# Designing a minibinder for a DUF4376 domain-containing protein

Target sequence: MIQKVIKYKHEGNTYDSFSQLKQAYPYISFPIGAGDDVLLALGIEKVKAYPPLERCKEIMQTKAGITFSQKRDSIRWLDINGNKYGFDCASEDITNFMAAYTPLLIAGTGTVFYKVWLSETEKGIVELTTDNMTAVYTAVRSGQMVAYTWYEAKKSEIQNAEDIKALLEITLED

Starting binder sequence: SKIEEKIEKLIKKAKELLKEFLAFPDSSFGPESMELQQQYWEALDELIALKKEQNKEKKEEKKK

Structure prediction before any mutation:
Amino acid sequence: MIQKVIKYKHEGNTYDSFSQLKQAYPYISFPIGAGDDVLLALGIEKVKAYPPLERCKEIMQTKAGITFSQKRDSIRWLDINGNKYGFDCASEDITNFMAAYTPLLIAGTGTVFYKVWLSETEKGIVELTTDNMTAVYTAVRSGQMVAYTWYEAKKSEIQNAEDIKALLEITLED
Amino acid sequence: SKIEEKIEKLIKKAKELLKEFLAFPDSSFGPESMELQQQYWEALDELIALKKEQNKEKKEEKKK
Repeated sequence: MIQKVIKYKHEGNTYDSFSQLKQAYPYISFPIGAGDDVLLALGIEKVKAYPPLERCKEIMQTKAGITFSQKRDSIRWLDINGNKYGFDCASEDITNFMAAYTPLLIAGTGTVFYKVWLSETEKGIVELTTDNMTAVYTAVRSGQMVAYTWYEAKKSEIQNAEDIKALLEITLED
Repeated sequence: SKIEEKIEKLIKKAKELLKEFLAFPDSSFGPESMELQQQYWEALDELIALKKEQNKEKKEEKKK
């Protein structure tokens, strides 16, 4: 969510920071730690406003990227041989998975011992067939594609927003 | 050409892509590495499809 920031209003002008205000009024001596009452007496109002549109878009793109990574990297739970196993999907886990799976797929038969989540709190090593690993591959690929499709749509929505009101209507949940 | 020839060429490609994959330092599969990841996924998808087609041909020959 984009948060409002403090800006400084003086003589009909709005400044994005106290530094910018001081640059515009170099002959004003501000006491160290000047409170709101001192600023007001000098004719300076503190207002809350959203950052400029392009900065708001940058903030939203960053949040969308974080959410994308969470969706892409989430643990995938599959029922394999009547057991529910969780498969880590962070980048290192994908690399390790592909190193184990690709030779198995090429051979067309065989098994591999692979570390999986046995529950939300316990990991263990299980023996997985080529067909089991193909099912894991399919789930991981599908989940990453869903995440990437969501992310591309959100990047486009953010890029195309014409004002902050439109930008705030964009949902990054789900 | 034969499905077997296509599978052999694709295995060669998949092995080369895996080699690049493993040589890519502990980098995430984030947006910057997505092109390599996508080439690898596409190669594996095609290999899976060809192996399925090969199995269909074996079943059809068995019925004859």

All structures and binding effects here come from computation rather than measurement.

## Helix 2 and the loop before it

Is W to F at position 41 harmful or helpful? In the starting binder, W41 sits in helix 2, packs against the target's Y137, R141 and Q144, and makes a backbone hydrogen bond with Y137.

Helpful, apparently: predicted binding improves, and this design becomes the incumbent, the best so far and the base for the next edit. F41 keeps the hydrogen bond and lies against the target's M98 and R141. The smaller ring may fit more comfortably beside the nonpolar methionine.

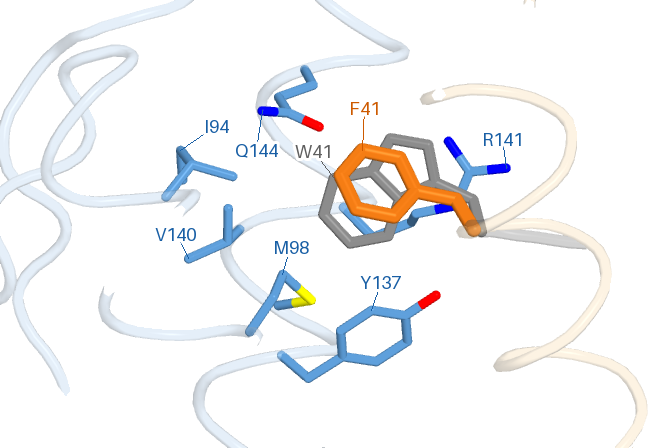
W to F at position 41, with the old side chain gray, the new one orange, and target residues including M98, Y137, R141 and Q144 blue. Throughout, dashed lines are the polar contacts of just the one model drawn; the description keeps to bonds found in a majority of the models.

The binder's F29, in the loop, rests against the target's R72 and S91. Is F to Y at position 29 worth making?

Probably, yes. A gain in binding is predicted, and Y29 joins F41 in the incumbent. In this round's model, Y29 has no lasting contact with the target, while the binder's L18 picks up the target's M98. The added hydroxyl might suit a partly exposed position, but the contacts do not explain the gain.

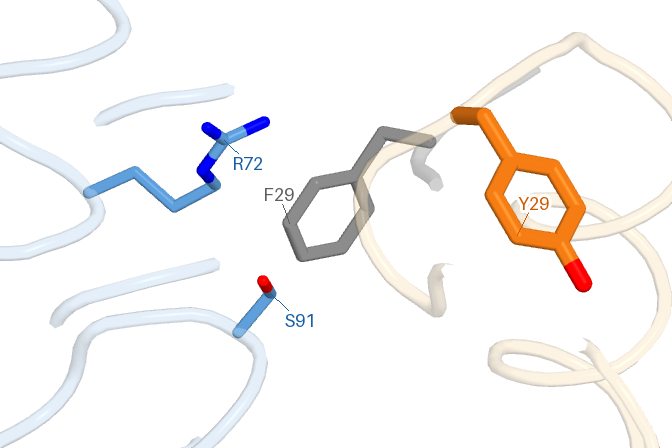
F to Y at position 29, shown with the target's R72 and S91.

In helix 2, the binder's D45 packs against and hydrogen-bonds to the target's Y137, and forms a salt bridge with R141. Where does T in place of D at position 45 land relative to the incumbent?

Far below it in predicted binding, so D45 stays. The variant cannot be placed on the target with confidence. Threonine has no negative charge to pair with arginine, and its branched side chain is less at home in a helix; either could contribute.

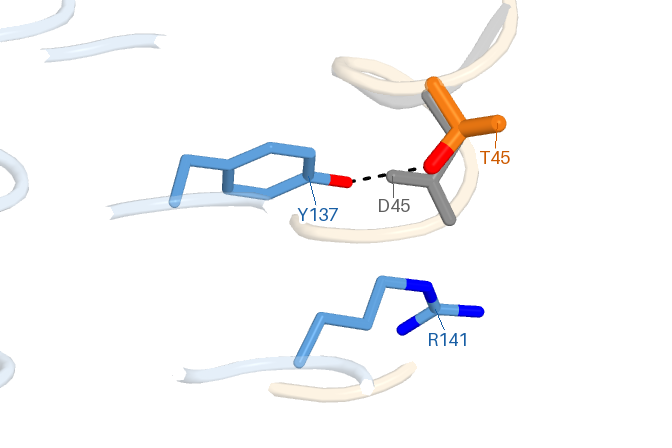
D to T at position 45, shown with the target's Y137 and R141.

Does D to P at position 45, replacing that same partner of the target's Y137 and R141, harm or help?

It does great harm, according to the prediction, and is dropped. Again no reliable bound arrangement emerges. Proline can kink a helix, but since threonine also fares badly, the simplest shared explanation is the loss of aspartate's carboxylate.

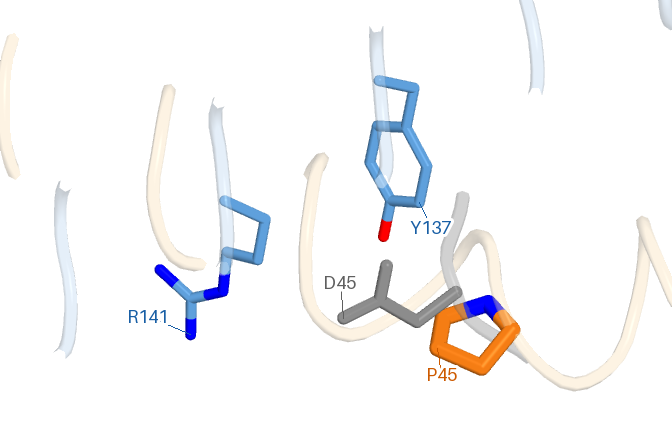
D to P at position 45, shown with the target's Y137 and R141.

In the incumbent's current model, F41 touches the target's I94, M98, Y137 and R141 and has its backbone hydrogen bond with Y137. Would F to G at position 41 pay off?

Probably not; binding is predicted to fall sharply, and F41 stays. The modelled complex becomes too uncertain to read contacts from. Glycine removes the whole side chain, which likely leaves a hollow in the interface and makes helix 2 more flexible.

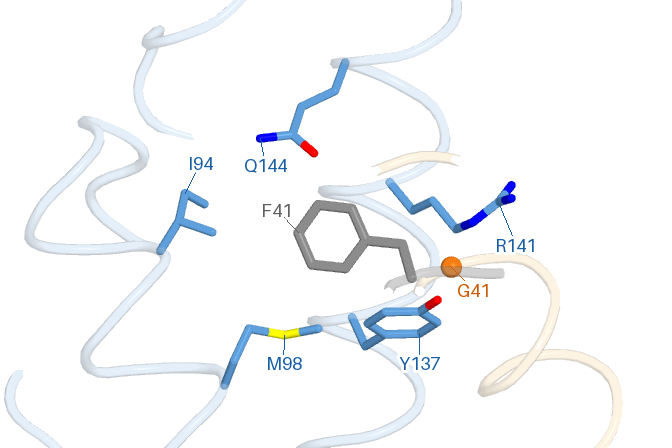
F to G at position 41, shown with the target's I94, M98, Y137 and R141.

How does F to R at position 41 compare with the incumbent, whose ring lies among the target's I94, M98, Y137 and R141?

Its predicted binding is far weaker, with no dependable pose, and it is set aside. Arginine would bring a positive charge close to the target's R141 and its nonpolar neighbours. Taken with glycine, this suggests that the site needs a large, uncharged side chain.

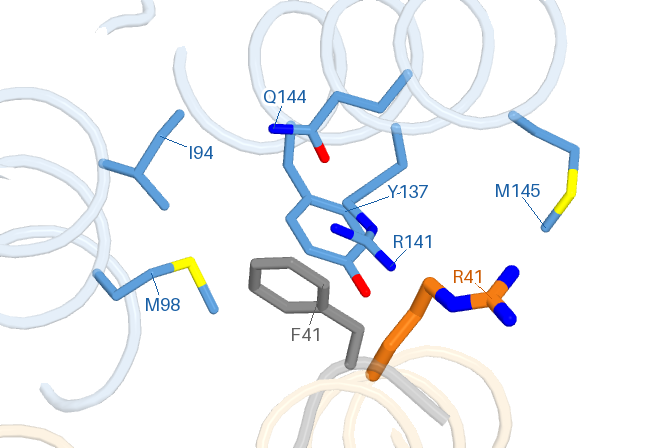
F to R at position 41, shown with the target's I94, M98, Y137 and R141.

Next door, the binder's Y40 packs against the target's M98 and hydrogen-bonds to T102. Is Y to V at position 40 a help or a hindrance?

A serious hindrance, the prediction says, so Y40 remains. The binder's placement is no longer confident. Valine is much shorter and lacks a hydroxyl, so it probably gives up both the packing and the hydrogen bond. This round cannot tell which matters more.

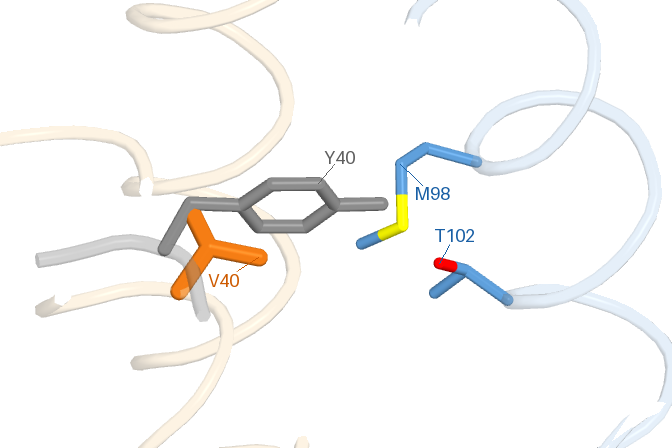
Y to V at position 40, shown with the target's M98 and T102.

## The two ends of the interface

Further along helix 2, the binder's K51 lies against the target's L105 and I106 and hydrogen-bonds to their backbone. Is K to L at position 51 worthwhile?

Probably not; weaker binding is expected, and K51 is kept. L51 touches only the target's L105, and the hydrogen bonds are gone. L105 and I106 end a target helix, where backbone carbonyls tend to be exposed. Lysine's amino group can cap them, which likely explains its advantage over leucine even beside nonpolar side chains.

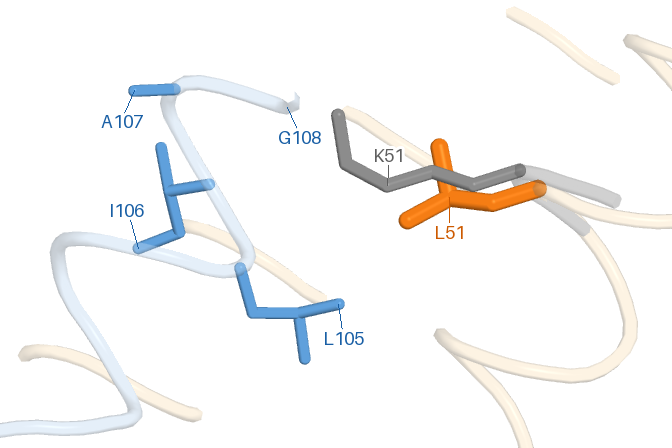
K to L at position 51, shown with the target's L105, I106, A107 and G108.

The binder's I11, in helix 1, leans on the target's I106. Where does I to V at position 11 stand against the incumbent?

On par in predicted binding, so the incumbent keeps I11. V11 still reaches I106, although the binder's L18 loses touch with the target's M98. A slightly shorter nonpolar side chain seems sufficient here.

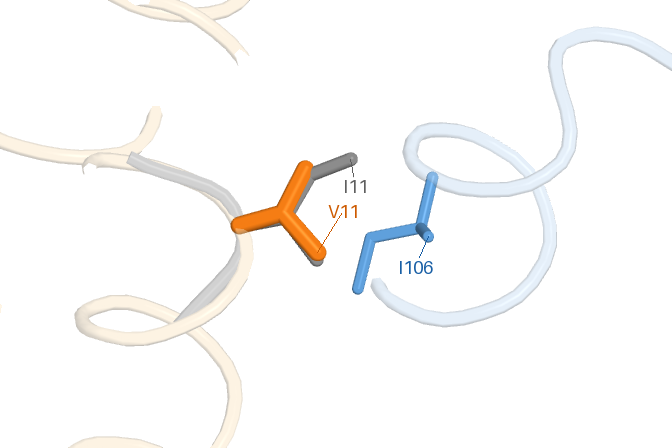
I to V at position 11, shown with the target's I106.

Near the start of helix 2, the binder's S33 makes no sustained contact with the target. Is S to R at position 33 harmful or helpful?

Very helpful, apparently: a large gain in binding is predicted, and the incumbent now carries R33 along with Y29 and F41. R33 hydrogen-bonds to the backbone of the target's S91 and to T95. Arginine's length and its hydrogen-bond donors probably let it span a gap that serine cannot.

Packing shifts elsewhere too. The binder's F21 gains the target's I94, M34 gains Y148, and L44 gains M98, which L18 loses. The new anchor may help seat the whole binder.

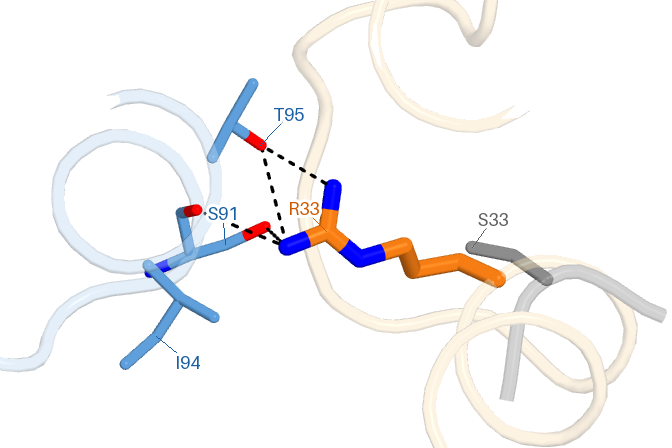
S to R at position 33, shown with the target's S91, I94 and T95.

Back in helix 1, the binder's K15 lies against the target's I106. Is there anything to gain from K to F at position 15?

Probably not; predicted binding drops, and K15 stays. F15 still touches I106. The binder's L18 and Y29 pick up the target's M98 and A90, respectively, but its L44 loses L105. The bulky ring may nudge the binder into a less favorable position, despite having a nonpolar neighbour.

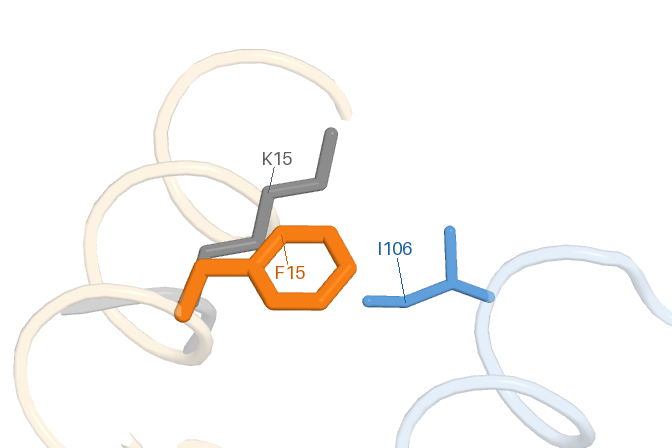
K to F at position 15, shown with the target's I106.

Where does K to E at position 15, a charge reversal at that same contact with the target's I106, land?

Level with the incumbent in predicted binding, so it is not adopted. E15 packs against I106 as lysine does. The sign of the charge seems unimportant: both residues offer a flexible carbon stem and a tip that can face water, which phenylalanine does not.

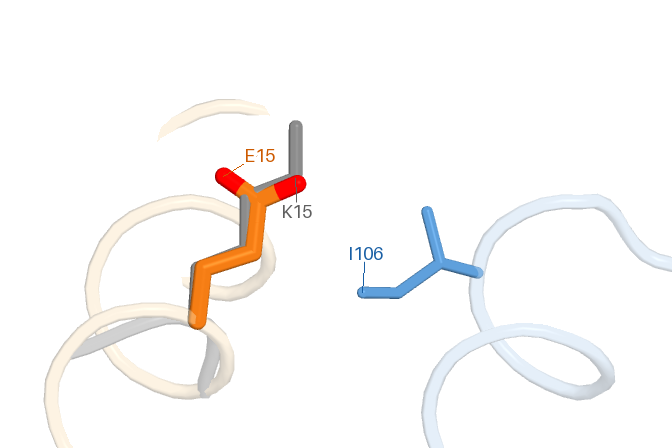
K to E at position 15, shown with the target's I106.

The binder's L47, in helix 2, rests on the target's L105. Does L to T at position 47 hurt or help?

It hurts badly in the prediction, and L47 is retained. Yet T47 still touches L105, and the binder's L18 and F41 gain the target's M98 and Q144, respectively. The contacts alone do not account for the drop. A smaller, more polar side chain may cover L105 less well or weaken the binder's own helix.

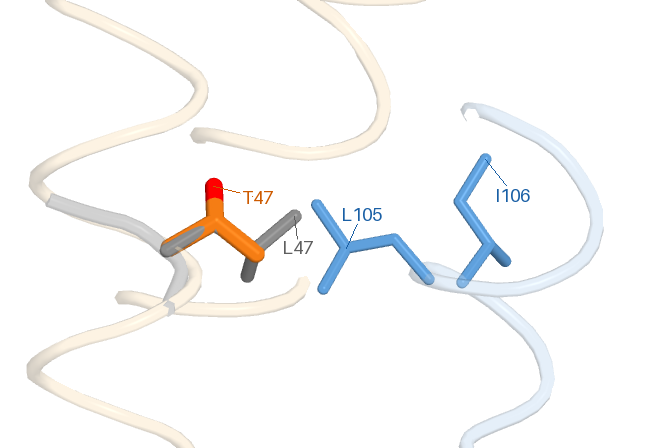
L to T at position 47, shown with the target's L105 and I106.

The incumbent's R33 hydrogen-bonds to the target's T95 and to the backbone of S91. Is R to Q at position 33 worth it?

Probably not; a steep fall in binding is predicted, so R33 stays. Q33 only grazes S91. The binder's F21 loses the target's I94 and its L44 loses M98, while its L18 and Q37 move onto M98. Glutamine and serine can both form hydrogen bonds, so arginine's advantage likely comes from its reach and its broad, charged tip.

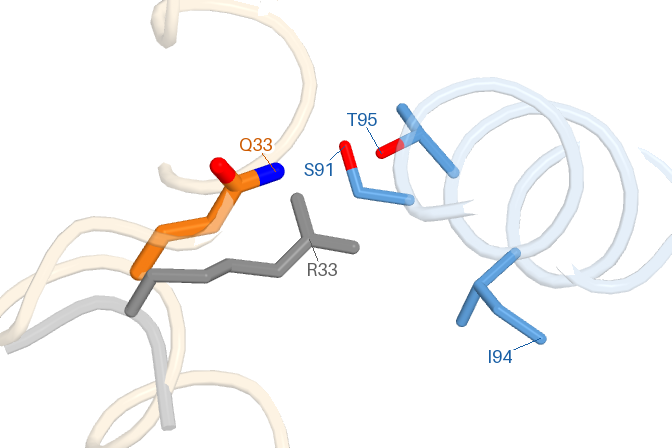
R to Q at position 33, shown with the target's S91, I94 and T95.

In helix 1, the binder's A14 just brushes the target's T102. How does A to V at position 14 place against the incumbent?

About even in predicted binding, and A14 remains. V14 makes only glancing contact with T102 and I106. The binder's Y29 gains a hydrogen bond to the target's Q144, while its L18 loses A99 and its L44 loses Y101 and L105. The extra bulk seems to rearrange contacts without a net benefit.

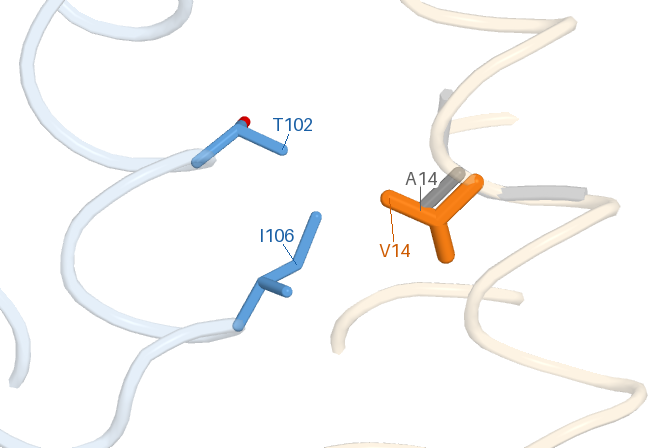
A to V at position 14, shown with the target's T102 and I106.

## The middle of helix 2 and the loop

The binder's F41 packs against the target's I94, M98, Y137 and R141, with a backbone hydrogen bond to Y137. Is F to Y at position 41 harmful or helpful?

Neither, apparently; predicted binding is about the same, and F41 stays. Y41 loses I94, keeps the other contacts, and both touches and hydrogen-bonds to the target's Q144. The binder's R33 gains packing against the target's S91, while its M34 loses Y148. Across the variants here, a single aromatic ring seems the best fit, with the hydroxyl optional.

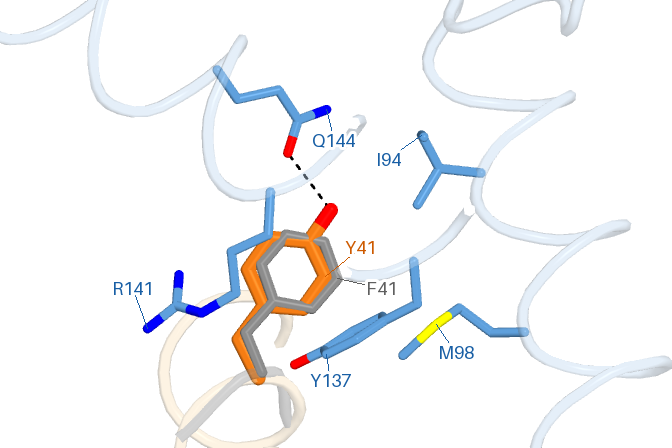
F to Y at position 41, shown with the target's I94, M98, Y137, R141 and Q144.

The binder's L44 sits among the target's M98, Y101, L105 and Y137. Is L to V at position 44 worth making?

Not for binding; no real change is expected, and L44 is kept. V44 holds on to M98 and Y137 but no longer reaches Y101 or L105, while the binder's I48 gains the target's T134. Neighbouring side chains may compensate, so a well-connected residue is not necessarily irreplaceable.

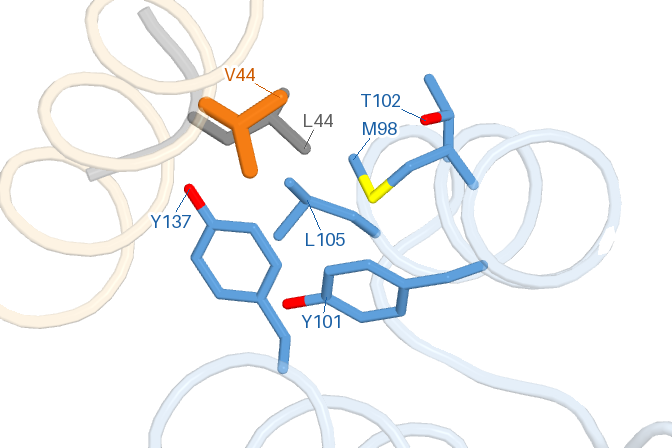
L to V at position 44, shown with the target's M98, Y101, L105 and Y137.

The binder's D26, in the loop, has no persistent contact with the target. Where does D to G at position 26 land relative to the incumbent?

On par in predicted binding, so D26 remains. G26 makes no steady contact either. The binder's Y29 now touches the target's D73 and A90 and hydrogen-bonds to the backbone of C89, while its S27 loses a backbone hydrogen bond with S91 and its L18 loses T102. A more flexible loop may simply trade one set of contacts for another.

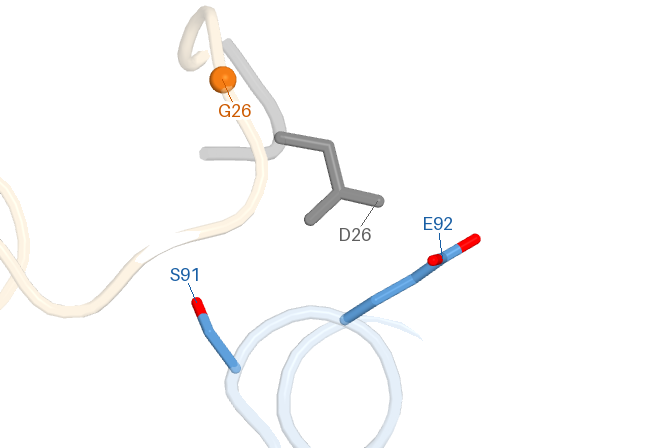
D to G at position 26, shown with the target's S91 and E92.

## What this target wants from a binder

The best design combines W to F at position 41, F to Y at position 29, and S to R at position 33. It is predicted to bind far better than the starting binder, with a confidently modelled interface.

Its sequence: SKIEEKIEKLIKKAKELLKEFLAFPDSSYGPERMELQQQYFEALDELIALKKEQNKEKKEEKKK

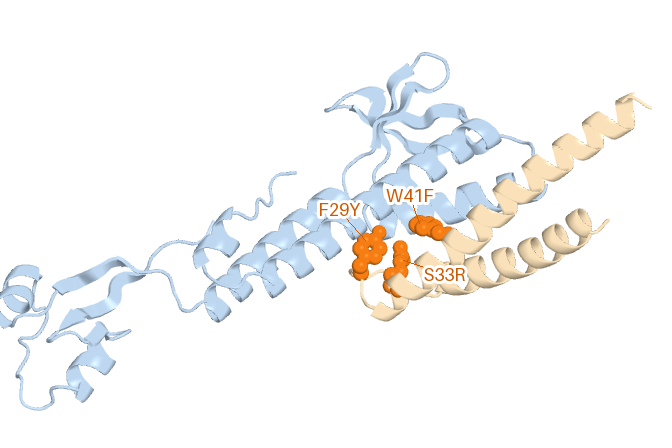
The whole final complex, with the target pale blue, the binder pale orange, and side chains that differ from the start as orange spheres.

The predictions favor an interface carried mainly by the binder's helix 2. At its center, they favor F or Y at position 41 against the target's M98, Y137 and R141, tyrosine at 40 to reach M98 and T102, and aspartate at 45 to pair with Y137 and R141. Long, positively charged side chains are preferred at either end: arginine at 33 for the target's S91 and T95, and lysine at 51 for the backbone of L105 and I106. Leucine is favored at 47, over the target's L105.

In the binder's loop, tyrosine is preferred to phenylalanine at 29. It touches the target's R72 and S91 in the best design, but its contacts vary between models and the reason for the preference is unclear. The predictions leave room for valine at 11, 14 or 44, glutamate at 15 and glycine at 26, each tried alone and none bringing a gain.

They argue against shrinking or charging the ring at 41, putting small residues at 40 or 47, removing the carboxylate at 45, and shortening the arginine at 33. They also discourage swapping lysine for a hydrophobic residue at 15 or 51, even though the neighbouring target side chains are nonpolar.